# Side-chain requirements for a minibinder against a cytidyltransferase-like protein

A binder for this site had to cover exposed nonpolar side chains while accommodating the histidines, arginines and free backbone groups interspersed among them. The target was a cytidyltransferase-like domain-containing protein from Pseudomonadota, possibly a single domain of it, and the starting design was a four-helix minibinder of 84 residues.

Target sequence: MTILCEIAELQALATSYRTEGLVVGLCHGCFDIVHLGHIHHLRQASSLVDRLFVSITADEFVKKGNGRPIFSDRVRAEFIASIRYCSHAIVNHSATAEPVISALRPDVFFKGADYSSSTDPRVKAERLLVHSNGGRVTCTDGLVMDSTSRIAQVIMS

Starting design: SLAEIYFEDLRELFSVQGINSADELSDALSQDLRYYLELKDDDDDDDDIDKLVKIFRKKLVKMFKENGGDIDKTIKLFVEILLQ

The two are predicted to dock like this:
């Protein structure tokens, strides 16, 4: 089962995995149209843990506009769960990852490459919560390309 | 190879999402490029990223027409560009 309906299911799985001595990871995001950038992010995260949970932001907490979701949160969770690197997906009914972090107590919380430049106090609160539970926060890298200039050269060729 | 793995993963993911027209494919791949460029932004202007993504989208549409509307070939080329 790769999609979890309730946070209690996530807690039960997390407890079972820890009893087995498995390392548990968490990725969190909106996951609009799921594409190669998301696949690469999840592959990197899954390589560092034994079980990877993915939290998908519920529809009511997603900003509309250029990043607006084309698909509902349940459908977005189904897309994420179809990716081989995802162990379990859950829809998170909160503006932040804190409810999932509290329930899961991940050993590793994965953030995208822009994490280090973020001044969002919600990001700081999530980091502190992960650390207070004994976990760590790790950034994944994007796909390897040298620079915007080199990407432009490839595109223009 | 990693390129083959990612091609299969992305092809399946777009199929599950119902992305199968030239416009849908071009938009999805262009959004992926924008995400990647924004992660690599070391002081690049957002206008420069917008211009590059627009050029890329036009190139994708042209490639799609030239290869007879072959979705798989277009996805494979995109993956190869990003994994250089």
């Amino acid at each position: 089962m790769t999609i979890l309906c309730e946070i209690a299911e996530l807690q039960a799985l997390a407890t079972s995995y820890r009893t087995e001595g498995l390392v548990v990871g968490l990725c969190h995001g909106c996951f609009d149209i799921v594409h190669l950038g998301h696949i690469h992010h999840l592959r990197q995260a899954s390589s560092l843990v034994d079980r990877l949970f993915v939290s998908i932001t519920a529809d009511e907490f997603v900003k509309k506009g250029n990043g607006r979701p084309i698909f509902s949160d349940r459908v977005r969770a189904e897309f994420i769960a179809s990716i081989r690197y995802c162990s379990h997906a859950i829809v998170n009914h909160s503006a932040t990852a804190e409810p999932v972090i509290s329930a899961l107590r991940p050993d590793v919380f994965f953030k995208g490459a822009d994490y280090s430049s973020s001044t969002d106090p919600r990001v700081k609160a999530e980091r502190l919560l992960v650390h207070s539970n004994g976990g760590r926060v790790t950034c994944t890298d994007g796909l390897v390309m040298d620079s915007t200039s080199r990407i432009a050269q490839v595109i223009m060729s | 190879s990693l390129a083959e793995i990612y091609f299969e993963d992305l092809r399946e993911l777009f199929s599950v999402q119902g992305i199968n027209s030239a416009d849908e494919l071009s938009d999805a791949l262009s959004q992926d490029l924008r995400y990647y460029l924004e992660l690599k932004d070391d002081d690049d202007d957002d206008d420069d990223i917008d211009k590059l993504v627009k050029i890329f989208r036009k190139k994708l549409v042209k490639m799609f027409k030239e290869n007879g509307g072959d979705i798989d070939k277009t996805i494979k080329l995109f993956v190869e560009i990003l994994l250089q």

Binder helix 1 lay along the target's Val34, Ile39, Phe79 and Arg84. Helix 2 ran from target His35 toward Met145, while helices 3 and 4 met the target's C-terminal region around Ile155. Each variant was made from, and compared with, the best design up to that point, here called the working design. All structures and binding effects were model predictions, and experiments might show something different.

## 1. Gln17Lys + Leu77Pro

Binder Gln17 hydrogen-bonded to the backbone of target Val34 and rested against Val34 and Phe79, whereas Leu77, in helix 4, had no lasting target contact. Predicted affinity was much lower, and the variant was discarded. No reliable bound structure emerged. Proline may have disrupted the helix, or lysine may have placed a charge against a nonpolar patch.

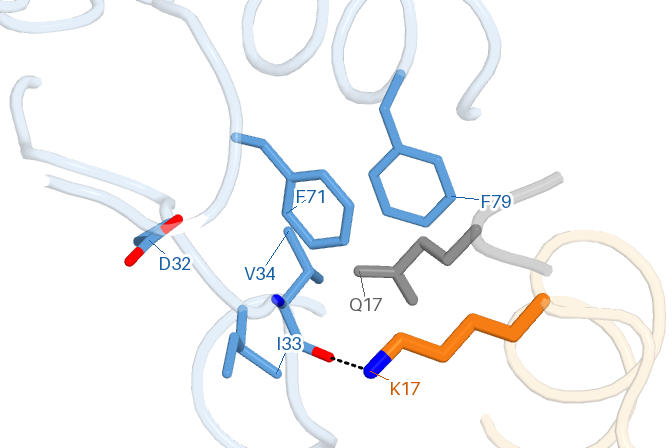
Gln17Lys near target Val34, Phe71 and Phe79, with the old side chain gray, the new one orange and target residues blue. Dashes in these pictures mark polar contacts in a single prediction; only those that persist from model to model count as bonds in the text.

## 2. Leu83Phe

Leu83, at the end of binder helix 4, only grazed target Leu143. Predicted affinity was essentially unchanged, so leucine stayed. The phenylalanine reached target Val144 and Met145, but this extra nonpolar contact brought no evident benefit.

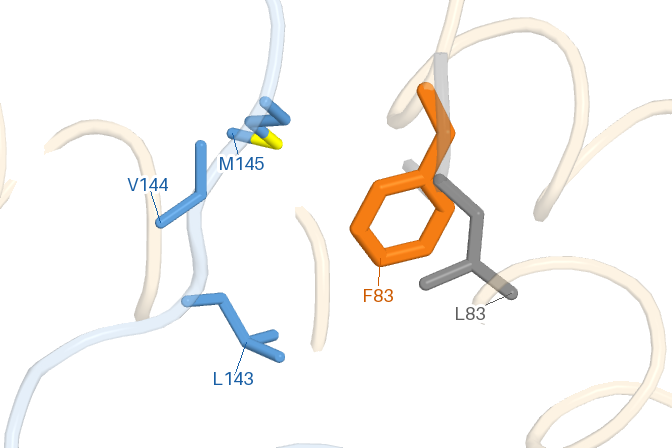
Leu83Phe beside target Leu143, Val144 and Met145.

## 3. Glu12Gln + Gln31Tyr

Binder Glu12 had no persistent target partner, and Gln31, in helix 2, brushed target Ile33. The pair was predicted to strengthen binding and entered the working design. Tyr31 lay against target Ile33 and His35, while Gln12 remained free. Binder Leu13 also reached His35, and Lys40 bonded to the backbone of target Asp146. The broad aromatic face was a plausible source of the gain, although removing a charge at position 12 could have contributed.

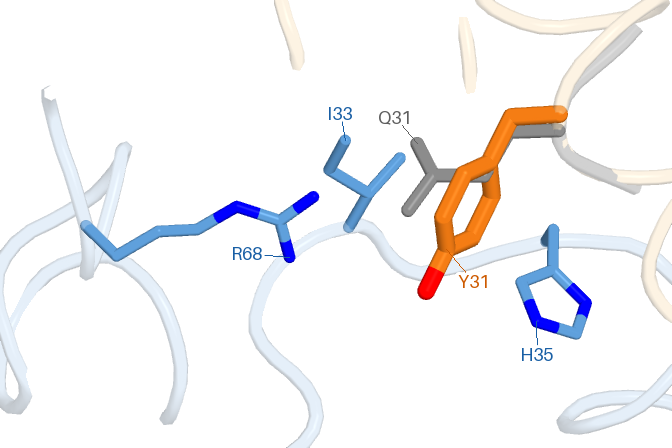
Gln31Tyr with target Ile33, His35 and Arg68.

## 4. Leu2Gln + Leu13Arg

In binder helix 1, Leu2 made slight contact with target Arg43, and Leu13 sat against Val34, His35 and Ile39. These replacements were predicted to weaken binding and were dropped. Gln2 met target Val144, while Arg13 kept Ile39 and bonded to the Val34 backbone. Neighboring contacts shifted, with binder Tyr6 leaving target Ile39 and His40 and Asp9 pairing with Arg43. The new polar bonds may not have repaid the cost of burying arginine in a largely hydrophobic site.

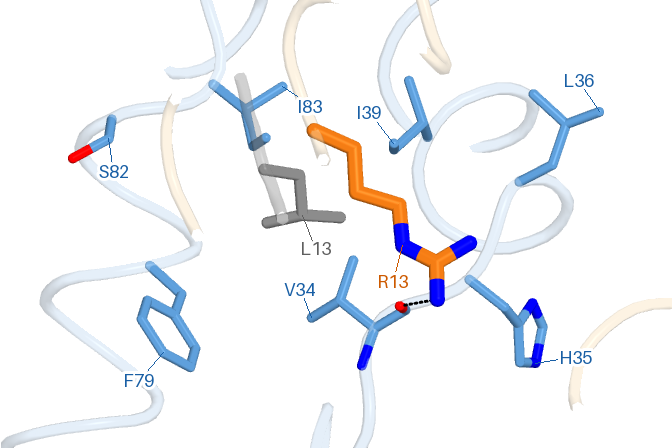
Leu13Arg among target Val34, His35, Ile39 and Phe79.

## 5. Asp42Glu + Phe56Asp

Asp42, in a binder loop, lightly touched target Thr148, and Phe56, in helix 3, packed against Ile155. Predicted affinity was far lower, and neither replacement was kept. The complex could not be modelled with confidence. Exchanging an aromatic ring for a carboxylate beside isoleucine seemed the likelier cause, given how conservative the loop change was.

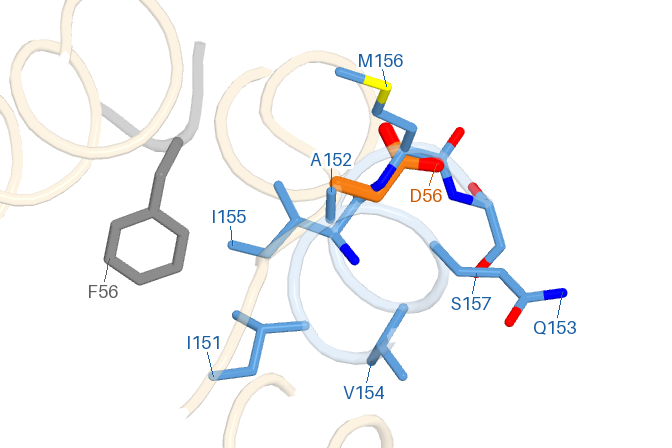
Phe56Asp, laid onto the earlier design's pose, near target Ile151, Ala152, Ile155 and Met156.

## 6. Gln17Met

In the working design, binder Gln17 still bonded to the target's Val34 backbone and touched Phe79. Methionine was predicted to boost binding and was adopted. It gave up the hydrogen bond but contacted both Phe71 and Phe79 of the target. Elsewhere, binder Ile55 gained target Ile155 and Leu13 lost His35. A flexible thioether apparently suited the two aromatic rings better than an amide did.

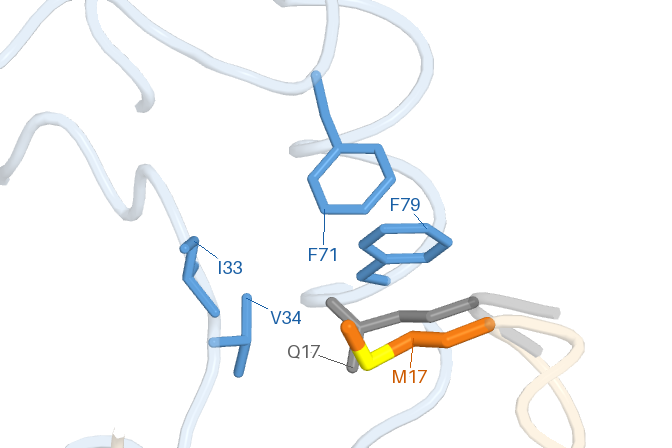
Gln17Met beside target Val34, Phe71 and Phe79.

## 7. Asp32Gln + Lys40Asn

In binder helix 2, Asp32 contacted target His35 and Leu36 and bonded to the Leu36 backbone, while Lys40 lay on Met145. Predicted affinity was higher, and both replacements were carried forward. Gln32 bonded to the backbones of both target Val34 and Leu36, whereas Asn40 only skimmed the stretch from Met145 to Thr148. Binder Ile5 and Leu33 picked up target Arg43 and Ile155, respectively. Glutamine can donate as well as accept hydrogen bonds, which may have helped, but its effect was not isolated.

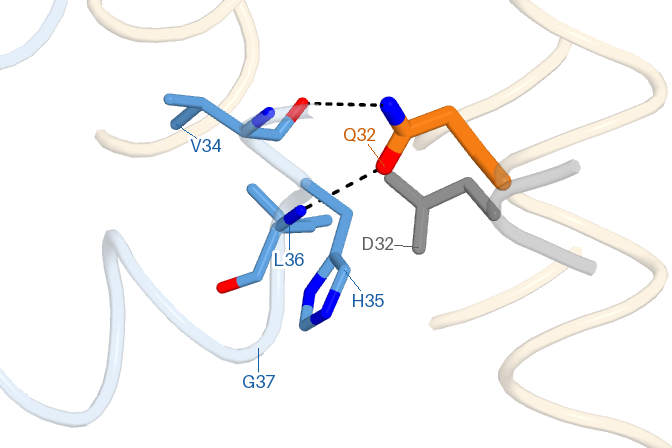
Asp32Gln against target Val34, His35, Leu36 and Gly37.

## 8. Asp9Asn + Leu13Tyr

Binder Asp9 formed a salt bridge with target Arg84, hydrogen-bonded to Tyr85 and packed against Ile39 and Tyr85. Leu13 now touched target Val34 and Phe79. The variant was predicted to diminish binding sharply and was rejected. Asn9 retained only Ile39 and Tyr13 only Phe79, while binder Tyr6 lost target His40 and Arg43. Removal of the charge pair and added bulk at position 13 were both credible causes.

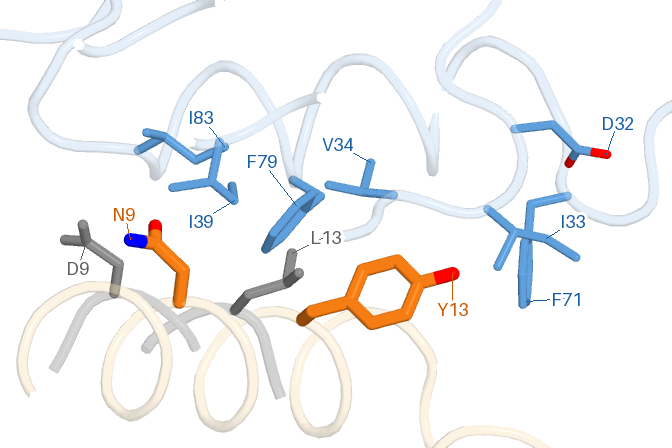
Asp9Asn + Leu13Tyr near target Val34, Ile39, Phe79 and Ile83.

## 9. Asp9Glu

This replacement lengthened the binder carboxylate that engaged target Arg84 and Tyr85 beside Ile39. Predicted affinity was much lower, so aspartate remained. Glutamate preserved the salt bridge and nearby packing but lost the hydrogen bond to Tyr85. Charge alone therefore seemed insufficient, and the shorter side chain probably placed its carboxylate where it could serve both partners.

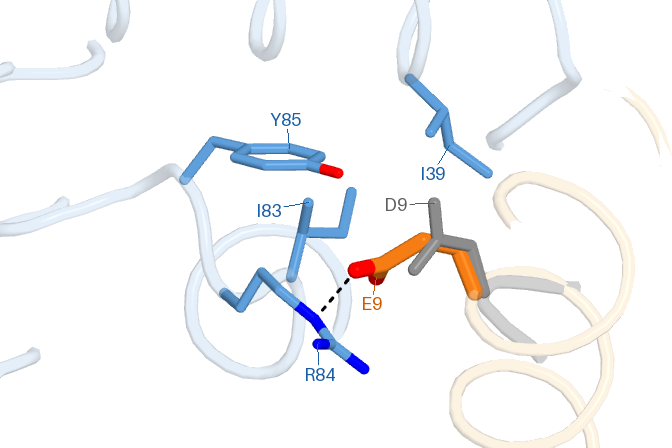
Asp9Glu with target Ile39, Arg84 and Tyr85.

## 10. Tyr31Gly + Gln32Asp

Binder Tyr31 covered target Ile33 and His35, and Gln32 bonded to the Val34 and Leu36 backbones. The combination was predicted to weaken binding greatly and was not retained. Gly31 had no steady contact, and Asp32 kept the bond to target Leu36 but not to Val34. Beyond these losses, glycine may have destabilized helix 2.

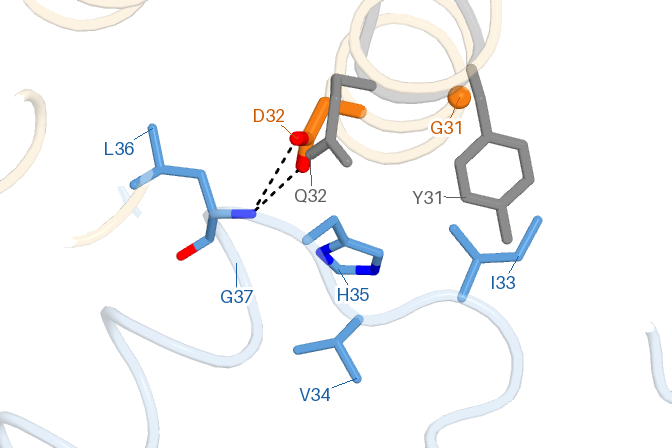
Tyr31Gly + Gln32Asp along target Ile33, Val34, His35 and Leu36.

## 11. Lys59Ser + Leu83Gln

Lys59, in binder helix 3, lay against target Ile155 and bonded to the backbones of Ile155 and Ser157, while Leu83 rested on Leu143. Predicted affinity was lower, and the working design stood. Neither new residue held a target contact. Serine was presumably too short to reach the backbone, and glutamine a poor substitute for a nonpolar partner.

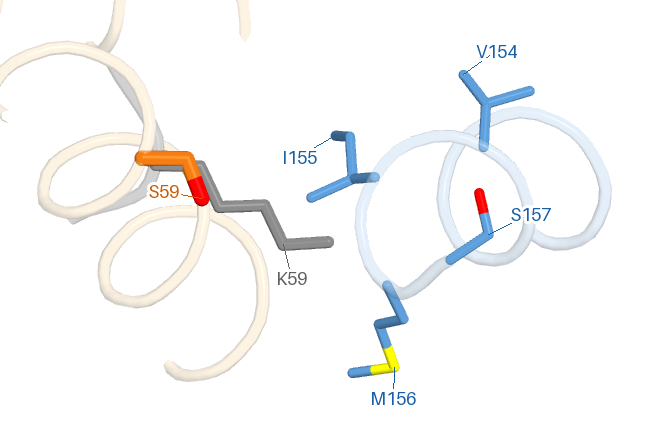
Lys59Ser near target Ile155, Met156 and Ser157.

## 12. Arg34Gln + Tyr36Leu + Leu82Val

Binder Arg34 had no regular target contact, Tyr36 packed against target Leu36, Leu143 and Met145, and Leu82 shared a backbone hydrogen bond with Asp146. Together the replacements were predicted to boost binding, and all were kept. Gln34 remained free and Val82 preserved the backbone bond. The binder's new Leu36 held target Leu36 and Met145 but released Leu143, and binder Leu33 lost Ile155. The contacts did not explain the gain.

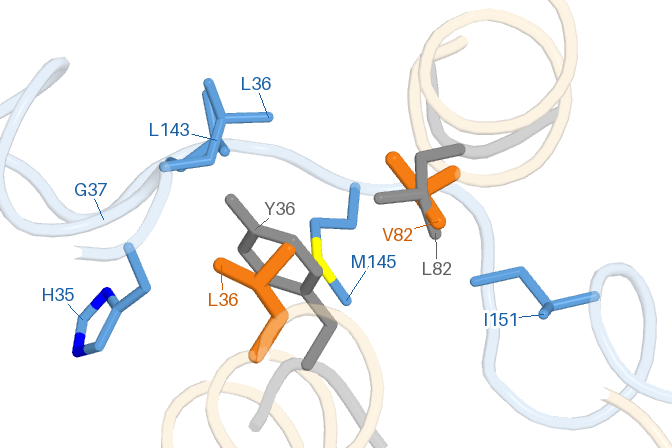
Tyr36Leu + Leu82Val near target Leu36, Leu143, Met145 and Ile151.

## 13. Leu10Phe + Met17Tyr

In binder helix 1, Leu10 touched target Leu36, and Met17 contacted Phe71 and Phe79. Predicted affinity was far lower, and the variant was set aside. Phe10 spread onto target His35 and Ile39, while Tyr17 bonded to the Val34 backbone but lost Phe71. Binder Leu13 also left Phe79. The two rigid rings may have crowded this face of the helix despite adding contacts.

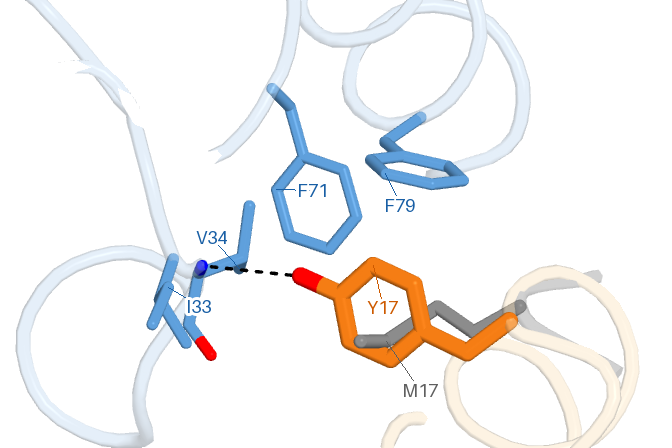
Met17Tyr beside target Val34, Phe71 and Phe79.

## 14. Leu39Arg + Ile71Thr

Binder Leu39, in helix 2, made marginal contact with target His35, and Ile71, in helix 4, had no steady partner. Predicted binding stayed about the same, and the replacements were not adopted. Neither new side chain engaged the target, consistent with both positions contributing little.

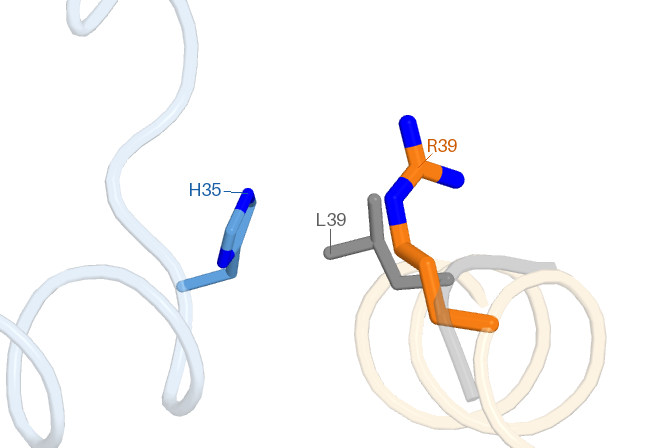
Leu39Arg near target His35.

## 15. Leu13Phe + Asn40Lys

Binder Leu13 packed against target Val34 and Phe79, and Asn40 against Met145. The pair was predicted to diminish binding substantially and was discarded. Both new residues kept those partners, but binder Val16 lost target Phe79 and Met17 lost Phe71. Phenylalanine may have wedged its neighbors away, although the return of lysine could also have been costly.

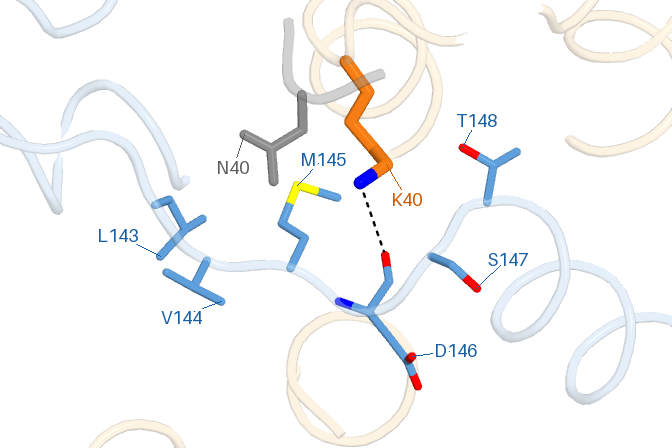
Asn40Lys alongside target Met145, Asp146, Ser147 and Thr148.

## 16. Leu2Lys + Val16Ala

Binder Leu2 grazed target Arg43 and Leu143, while Val16 touched Phe79 and Ser82. Predicted affinity was higher, and both replacements joined the working design. Lys2 had no stable contact, and Ala16 kept only Phe79. Binder Glu8 and Gln12 now met target Arg84, with Gln12 bonding to its backbone, while Tyr6 lost Leu36, Ile39 and His40. The smaller alanine, which also favors helices, may have let helix 1 settle toward Arg84, though neither replacement was tested alone.

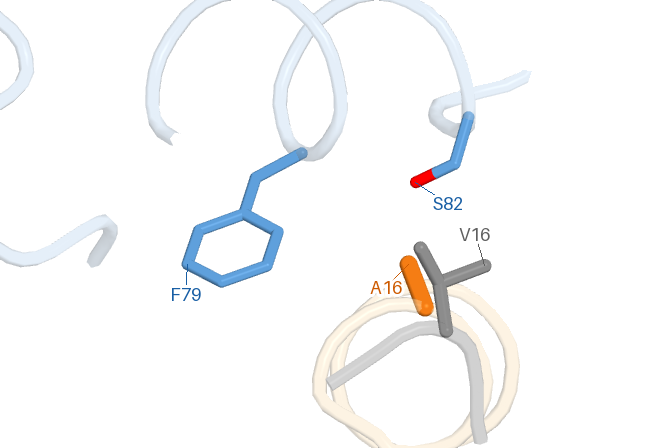
Val16Ala beside target Phe79 and Ser82.

## The resulting design and what the target favored

This variant was the best overall, with a confidently modelled interface and a predicted affinity far higher than that of the starting design. It carried Leu2Lys + Glu12Gln + Val16Ala + Gln17Met + Gln31Tyr + Asp32Gln + Arg34Gln + Tyr36Leu + Lys40Asn + Leu82Val.

Final design: SKAEIYFEDLRQLFSAMGINSADELSDALSYQLQYLLELNDDDDDDDDIDKLVKIFRKKLVKMFKENGGDIDKTIKLFVEIVLQ

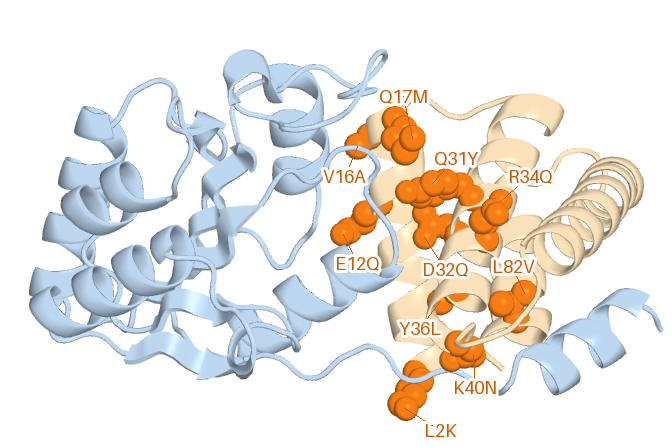
The final complex, with the target pale blue, the binder pale orange and side chains that differ from the start shown as orange spheres.

The clearest preferences came from single replacements in helix 1. The predictions favored aspartate at binder position 9, facing target Arg84 and Tyr85, and methionine at position 17, against Phe79. Evidence from combined replacements supported leucine at positions 10 and 13 and alanine at 16.

In helix 2, the predictions favored Tyr31 over target Ile33 and His35, Gln32 bonded to the adjacent backbone, and Leu36 and Asn40 beside target Met145. In helix 3, they favored retaining nonpolar Phe56 and the long reach of Lys59 at target Ile155. None of these was isolated from other changes. Binder Leu37 and Leu52 also packed against the target's C-terminal helix but were never varied, and position 83 accepted leucine or phenylalanine.

The predictions argued against glutamate at position 9 and, less conclusively, against asparagine there, arginine at 13, aromatic rings at 10, 13 or 17, a carboxylate at 56, and proline or glycine within the helices. Overall, they favored side chains of the right length and shape over those that merely added contacts.